The target was a DUF4864 domain-containing protein from a Planctomycetales bacterium, and the sequence used may be just one domain of it. Its binding site lay mostly on β-strands and the adjoining loops, where aromatic and aliphatic side chains sat among polar ones.

Target sequence: MARTVAPIPVTRATTVTPTVFQVLASDDASISEAAKQVAQVNQNVWNDRGRRSQNRVPFSKLISMLPLSNDDLQPSLEPIYVVGKHLAPLGLDFFHHQPIEERFAIVSLENGAEGYVQFLMKITWCRFLKPGWYDSGGKFIKIVSWEPPPRVKGA

Starting minibinder, 66 residues: MKSQEEIINELLLLLFAAYIKDYGSSNLKDFFKHEGLSEKQKKYVKKNYKEFLKDFDIDFDFDFKQ

Co-folded model of the target and the binder:
């Protein structure tokens, strides 16, 4: 599937594309396989006991995240950074140092020599931990292509 | 109000705490090699990690009940 047809006509010049990103895949199998590869190249062991299990692995990595406006999925901020907590076949949870009000974001996960794999994710929960620290998580909806995320300096 | 650089620096301290938990080692050289930080970032972590870990307490530790 190349991409879905945009249902709402947009008359502004800001419709460079129907979305800010190119959709590469939307099916759970493709998303799950990409997440598995990310886990493998980051030296995490994917637990396959009980093949139907949706197990998650530790994923303590600095992650670039581009929040998207809830209204039109356009970038609402410059990229922010979060620290991964667990990576699952169809999702991610992470720690962050500032509130995130957007329910959608593009996360860019390092994929070894191949650069990054980018997921559109829906953030489905957020918890306050203590002043300055939050824990959030969500589901991967699509594999996407958006300009390569900026690397953390020296990383 | 914190800049993006300051926020990233604080996240690097959390990342080191996570590294210690995951690898059972507080060796900064190994952490720096593992994460590939800039020299400025290494200096920040080296200067600040002890105070951060003291306040953070190991049981902060990513174990939220979900």
């Amino acid at each position: 599937m190349a991409r879905t047809v945009a249902p709402i006509p947009v008359t502004r010049a800001t419709t460079v594309t129907p979305t800010v990103f190119q959709v590469l895949a939307s099916d759970d199998a493709s998303i799950s396989e990409a997440a598995k590869q990310v886990a493998q190249v980051n030296q995490n062991v994917w637990n396959d006991r009980g093949r139907r299990s949706q197990n998650r692995v530790p994923f303590s990595k600095l992650i670039s995240m581009l929040p998207l406006s809830n209204d039109d999925l356009q970038p609402s901020l410059e990229p922010i950074y979060v620290v991964g907590k667990h990576l699952a076949p169809l999702g991610l949870d992470f720690f962050h140092h500032q509130p995130i009000e957007e329910r959608f974001a593009i996360v860019s996960l390092e994929n070894g020599a191949e650069g990054y794999v980018q997921f559109l994710m829906k953030i489905t929960w957020c918890r306050f931990l203590k002043p300055g620290w939050y824990d959030s998580g969500g589901k991967f909806i699509k594999i996407v292509s958006w300009e390569p995320p900026p690397r953390v300096k020296g990383a | 109000m914190k800049s993006q650089e300051e926020i990233i620096n604080e996240l690097l301290l959390l990342l080191f705490a996570a590294y210690i938990k995951d690898y059972g080692s507080s060796n900064l050289k190994d952490f720096f090699k593992h994460e590939g930080l800039s020299e400025k970032q290494k200096k920040y972590v080296k200067k600040n990690y002890k105070e951060f870990l003291k306040d953070f307490d190991i049981d902060f530790d990513f174990d939220f009940k979900q």

Nothing was tested at the bench, so all structures and effects on binding are a model's predictions.

In the starting pose, the binder's first helix lay against the target's Leu62, Tyr81, Val83, Phe95, His97 and Trp133. The binder's third helix and the loop after it added contacts around the target's Phe95, Lys130 and Trp133. A script chose the substitutions, and each design was built on and compared with the best one so far, called the template.

## Design 1: L12M and L15Y

With L12M and L15Y, the predicted grip on the target was far looser. Both positions lay in the first helix, where Leu12 had grazed the target's Leu62 and Leu15 had rested on its Ser60 and Lys61. The variant could not be placed reliably, so its contacts were unknown. Tyrosine may have been too bulky here, but its effect could not be separated from the methionine's.

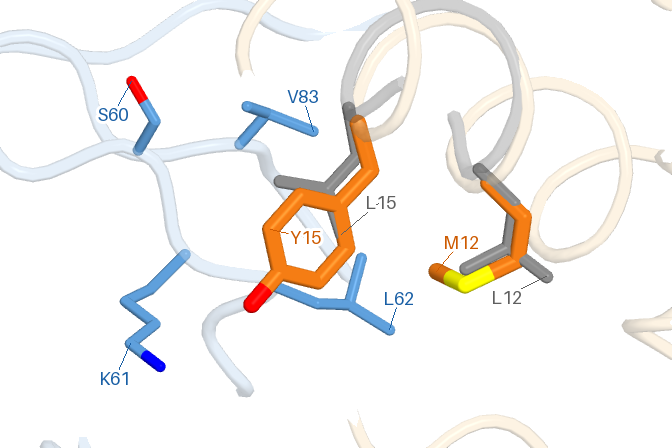
L12M and L15Y laid onto the earlier pose near the target's Ser60, Lys61, Leu62 and Val83, with old side chains gray, new ones orange and target residues blue. Each close-up shows one of several predicted models, with close polar atoms joined by dashes; the text follows the consensus of the predictions, so the two can differ.

## Design 2: L14M

L14M raised the predicted affinity. In the first helix, Met14 met the same target residues as the leucine had: Val83, Phe95 and Trp133. Methionine is unbranched and flexible, and may have fitted this hydrophobic patch more closely. Elsewhere, the binder's Asp22 reached the target's Pro58 and the backbone of its Asp55 hydrogen-bonded to the target's Lys130, while its Phe60 left the target's Leu129. This design became the template.

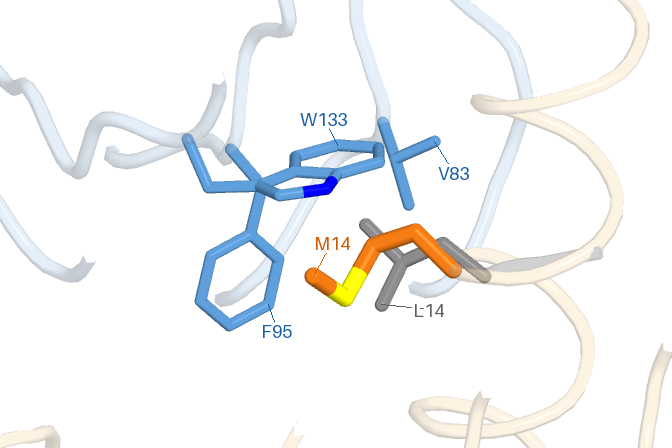
L14M beside the target's Val83, Phe95 and Trp133.

## Design 3: L12P and A18I

The modelled effect of L12P and A18I on binding was strongly unfavorable. In the template, Leu12 only brushed the target's Leu62, and Ala18 its Ser60 and Val83. No dependable pose emerged for the variant. Proline lacks the backbone NH needed within a helix and could have disrupted the first one, though the β-branched isoleucine may also have contributed.

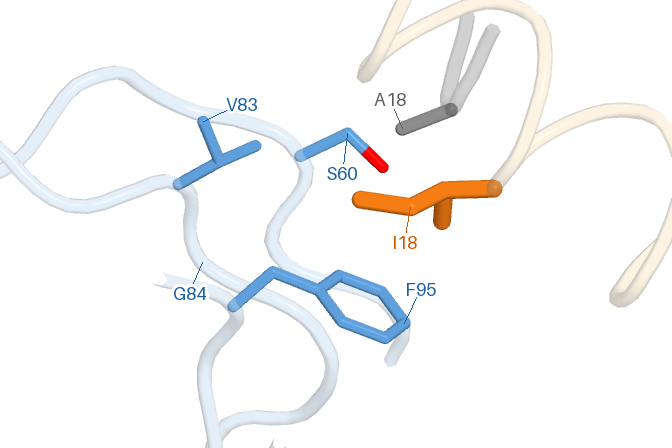
A18I near the target's Ser60, Val83, Gly84 and Phe95.

## Design 4: E10Y

Judged against the template, the E10Y variant's predicted hold was looser. Tyr10, in the first helix, lay against the target's His97 and Trp133 just as the glutamate had. However, the binder's Ile7 lost touch with the target's Gln98, and its Leu11 with the target's His97. The rigid ring may have crowded these neighbors without finding a new partner of its own.

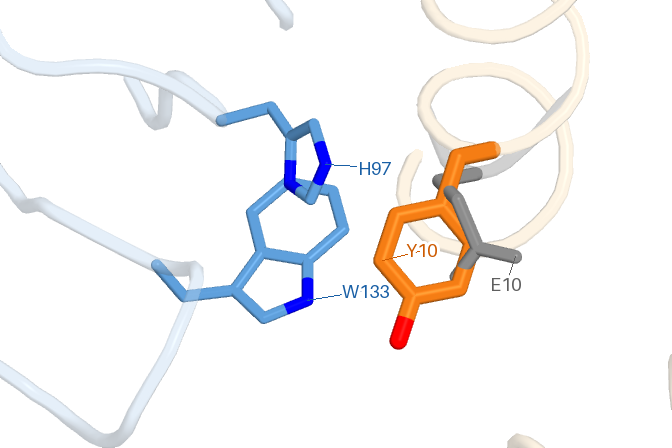
E10Y next to the target's His97 and Trp133.

## Design 5: I7H

The I7H variant was expected to grip less tightly than the template. Near the start of the first helix, Ile7 had leaned on the target's His97 and Gln98, whereas His7 kept only Gln98 and the pose moved. The binder's Glu10 gained a hydrogen bond to the target's His97 but left its Trp133, and the binder's Leu11 came away from His97. A flat, polar ring was probably a poor replacement for the aliphatic side chain.

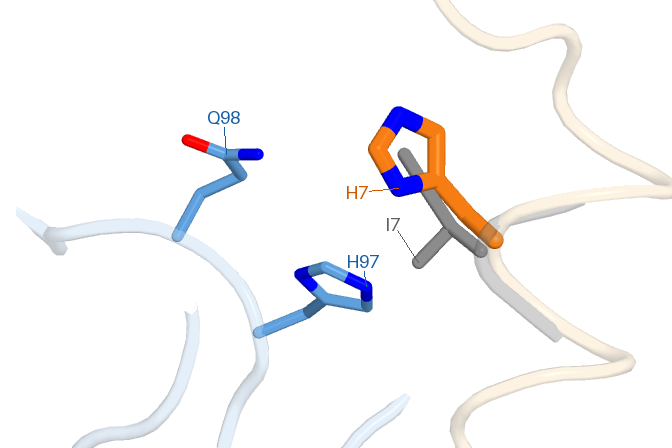
I7H alongside the target's His97 and Gln98.

## Design 6: A18L and D55Y

Together, A18L and D55Y increased the computed affinity. In the first helix, Ala18 had hardly reached the target's Ser60 and Val83, while the longer Leu18 packed against its Ser60 and Phe95. In the third helix, Tyr55 gave up the aspartate's salt bridge to the target's Lys130 but kept the backbone hydrogen bond. It also lay along that lysine and hydrogen-bonded to the backbone of the target's Pro131.

The binder's Gln4 regained its starting hydrogen bond to the backbone of the target's Pro79, while the binder's Leu11, Leu15 and Asp22 lost contact with the target's His97, Val83 and Pro58, respectively. The added packing plausibly outweighed these losses and the salt bridge, though neither substitution was tried alone. Both joined L14M in the template.

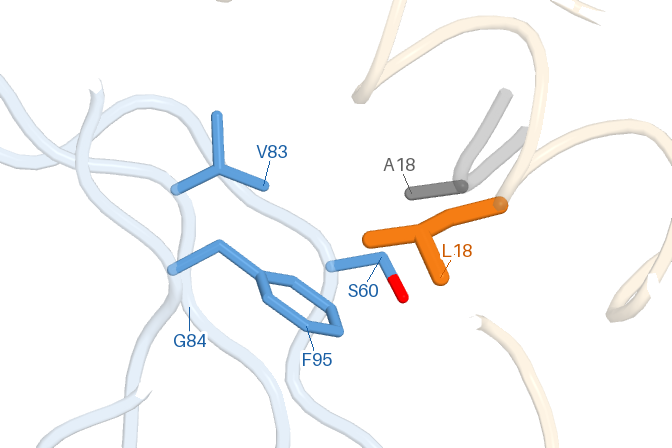
A18L among the target's Ser60, Val83, Gly84 and Phe95.

## Design 7: Q4R

Q4R had a sharply unfavorable effect on predicted binding. At the start of the first helix, the hydrogen bond from Gln4 to the target's Pro79 backbone gave way to Arg4 lying against the target's Tyr81. The binder's Glu10 also left the target's Trp133, and its Leu11 left the target's Val82. Glutamine's neutral amide may have anchored this end of the helix in a way that the longer, charged side chain could not.

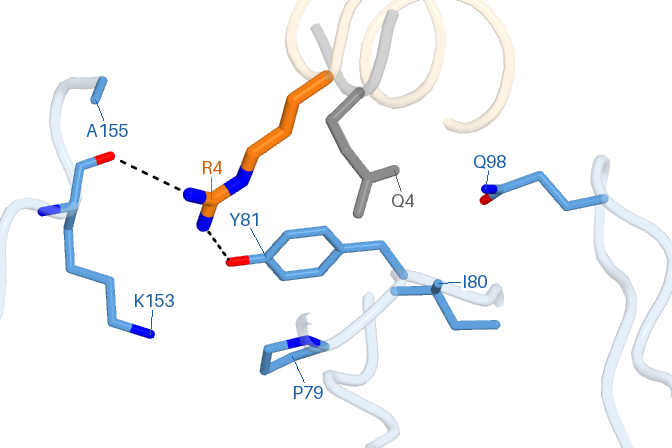
Q4R near the target's Pro79, Ile80, Tyr81 and Gln98.

## Design 8: L11Y and F64S

Compared with the template, the variant carrying L11Y and F64S had a much looser modelled hold. Leu11 had sat at the heart of the interface, against the target's Leu62, Tyr81, Val82, Val83 and Trp133. Tyr11 kept these, added the target's His96 and His97, and hydrogen-bonded to the backbone of Tyr81 and His97. In the binder's C-terminal loop, Ser64 lost the phenylalanine's contacts with the target's His86 and Phe95.

The pose shifted, and the binder's Lys2 lost its hydrogen bond to the target's His97 as its Glu10 gained one and left the target's Trp133. Despite its extra contacts, the tyrosine may have wedged the helix out of place, although this design could not isolate its effect.

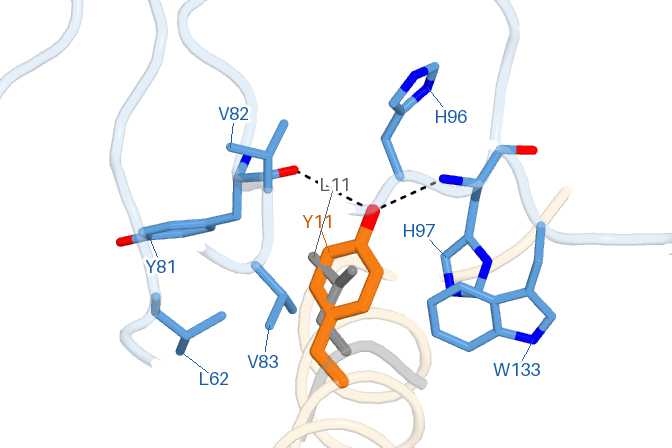
L11Y surrounded by the target's Leu62, Tyr81, Val82, Val83, His96, His97 and Trp133.

## Design 9: E35V

With E35V, the predicted grip was about as tight as before. Glu35, in the second helix, had only skimmed the target's Ser60, and Val35 made no lasting contact. Neither the charge nor that light touch seemed to matter much, and the template kept its glutamate.

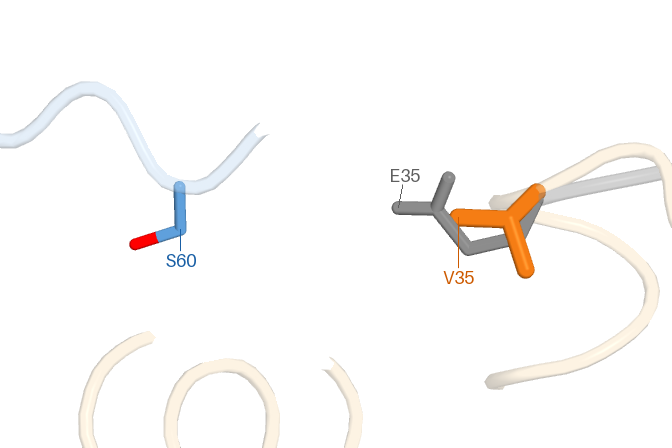
E35V and the target's Ser60.

## Design 10: L15F and F60M

L15F with F60M greatly lowered the expected affinity. Phe15 kept the leucine's contacts with the target's Ser60 and Lys61 and added its Val83. Binder position 60, in the C-terminal loop, had no stable target contact either way. The binder's Leu18 and Asp22 picked up the target's Lys85 and Pro58, respectively, but its Tyr55 lost the hydrogen bond to the target's Pro131. Since design 1 also put a ring at position 15, aromatic bulk there was a reasonable suspect, though both designs carried a second substitution.

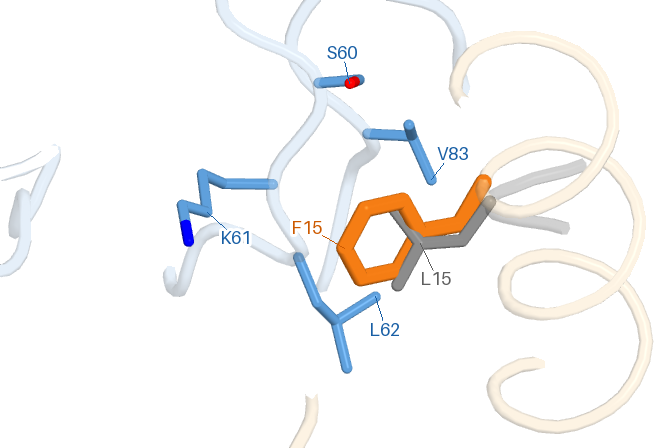
L15F beside the target's Ser60, Lys61, Leu62 and Val83.

## Design 11: M14Y

The computed effect of M14Y on binding was unfavorable. Tyr14 still met the target's Phe95 and Trp133 but missed its Val83. The binder's Leu11 regained the target's His97, while the hydrogen bonds from its Gln4 and Tyr55 to the target's backbone disappeared. Taken with design 2, this suggested that the patch suited a pliable hydrophobic chain better than a branched one or a stiff ring.

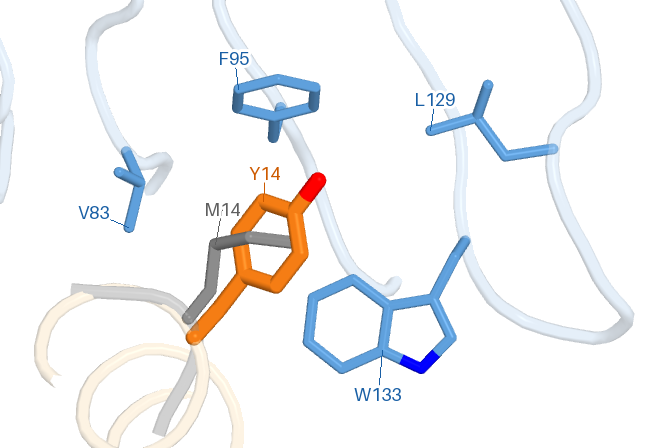
M14Y near the target's Val83, Phe95, Leu129 and Trp133.

## Design 12: F56L

Set against the template, the F56L variant was predicted to hold less firmly. Just after the third helix, Phe56 had packed against the target's Lys130 and Trp133, but Leu56 scarcely reached the lysine and lost the tryptophan. The binder's Asp22 regained the target's Pro58. Leucine probably lacked the reach and broad face that let the ring cover both target side chains.

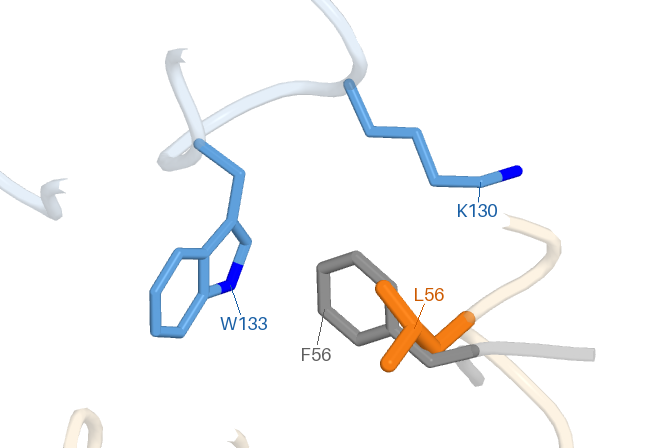
F56L next to the target's Lys130 and Trp133.

## Design 13: Q4E and E35A

Q4E and E35A left the modelled grip far looser. Like Arg4, Glu4 lay against the target's Tyr81 without the hydrogen bond to its Pro79, and Ala35 lost the faint contact with the target's Ser60. Again the binder's Glu10 left the target's Trp133 and its Leu11 left the target's Val82, despite new contacts elsewhere along the first helix.

A charged carboxylate cannot donate a hydrogen bond to a backbone carbonyl as glutamine's amide can. Because position 35 had tolerated valine, Q4E was the likelier cause.

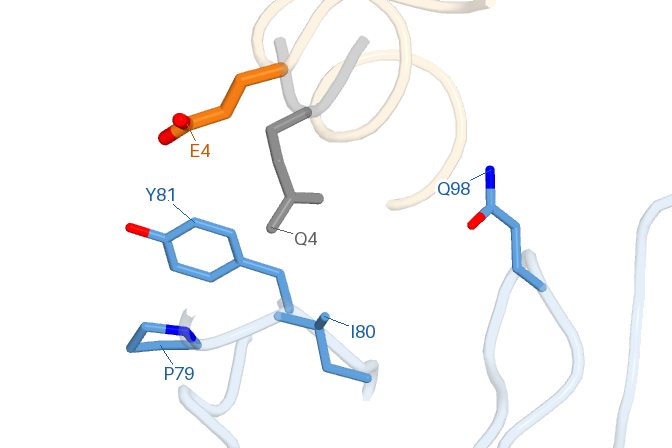
Q4E near the target's Pro79, Ile80, Tyr81 and Gln98.

## Design 14: Q41E

Q41E left the predicted affinity essentially unchanged. Neither Gln41 nor Glu41, in the third helix, touched the target consistently, so the new charge presumably had no partner to attract or repel strongly. The substitution was not carried forward.

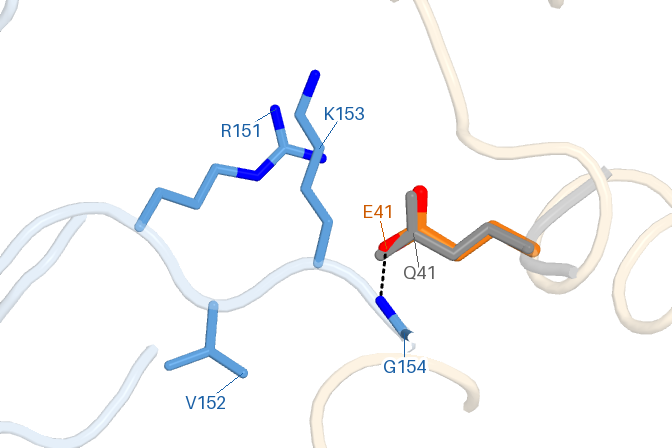
Q41E with the target's Arg151, Val152, Lys153 and Gly154.

## Design 15: F60M and F64D

The net effect of F60M and F64D on computed binding was close to null. Binder position 60 again made no persistent contact, and Asp64 gave up the phenylalanine's packing against the target's His86 and Phe95. That packing by the binder's tail apparently added little. The tolerance of F60M here also pointed toward L15F as the problem in design 10. The template stayed the same.

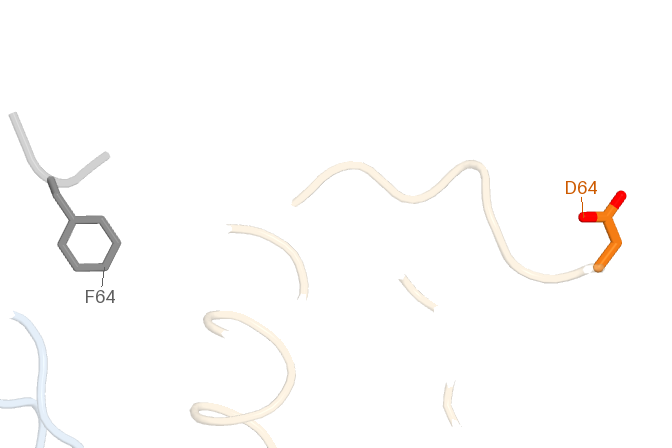
F64D with the old binder laid onto the new pose and no target residue close enough to draw.

## Design 16: M14E and L18Q

Relative to the template, M14E with L18Q gave a much looser predicted hold. Glu14 still lay against the target's Val83, Phe95 and Trp133, while Gln18 kept the target's Phe95 but lost its Ser60. The contacts thus changed little, but their chemistry did. Polar groups, especially a carboxylate, give up favorable interactions with water when pressed against a hydrophobic surface. That probably explained the drop, though each substitution's share was unknown.

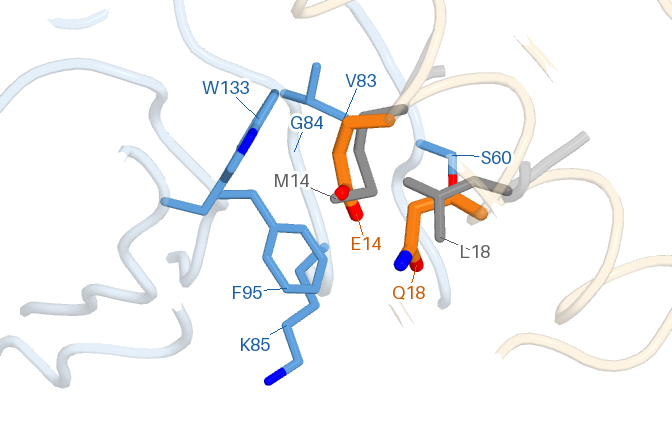
M14E and L18Q near the target's Ser60, Val83, Phe95 and Trp133.

## Design 17: F64E

The F64E variant's expected grip was not appreciably tighter or looser. Glu64 let go of the target's His86 and Phe95, showing on its own that the tail's ring was dispensable in the model. This agreed with design 15 and made L11Y the more probable cause in design 8. The template retained Phe64.

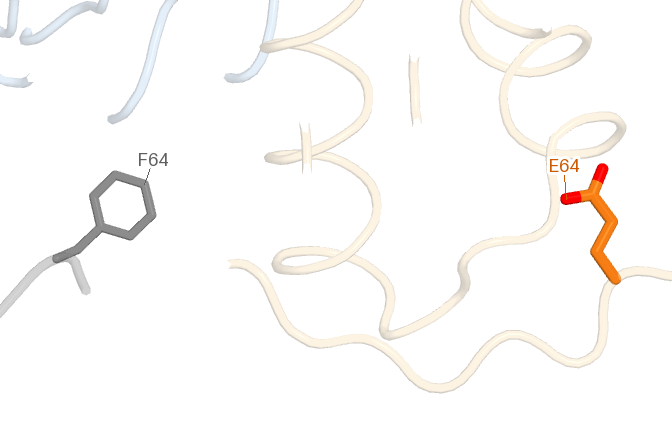
F64E with the old binder laid onto the new pose and no target residue near enough to show.

## The resulting binder

Design 6, carrying L14M, A18L and D55Y, was the best overall. It was predicted to bind far better than the starting binder, and its interface was modelled with confidence.

Final sequence: MKSQEEIINELLLMLFALYIKDYGSSNLKDFFKHEGLSEKQKKYVKKNYKEFLKYFDIDFDFDFKQ

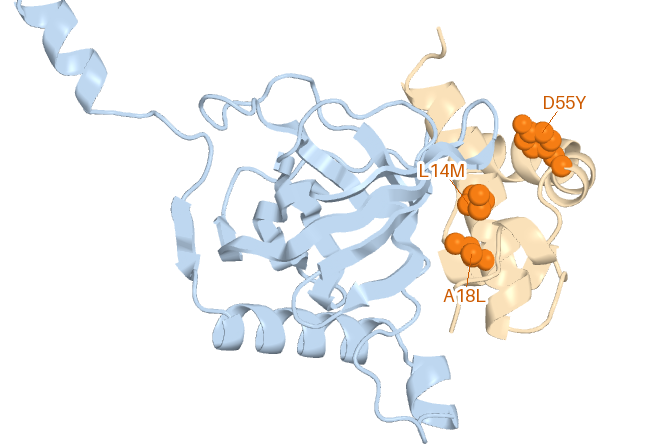
The whole final complex, with the target pale blue, the binder pale orange and the side chains changed by L14M, A18L and D55Y as orange spheres.

## What the predictions favored

The predictions favored a first helix presenting non-aromatic hydrophobic side chains. The binder's Ile7 lay against the target's His97 and Gln98, Leu11 among its Leu62, Tyr81, Val83 and Trp133, and Leu15 against its Ser60 and Lys61. The binder's Met14 and Leu18 covered the patch around the target's Phe95. Polar side chains were preferred at binder positions 4 and 10, with glutamine hydrogen-bonding to the target's Pro79 backbone and glutamate beside its His97 and Trp133. Rings were favored around the target's Lys130 and Trp133, where the binder's Tyr55 and Phe56 sat. The evidence for Leu11, Leu15, Leu18 and Tyr55 came only from paired substitutions.

Binder positions 35, 41, 60 and 64 tolerated change. The predictions argued against a charge at position 4, rings at 7, 10 or 14, and leucine at 56. With less certainty, they also argued against rings at 11 or 15, polar side chains at 14 and 18, and proline within the first helix.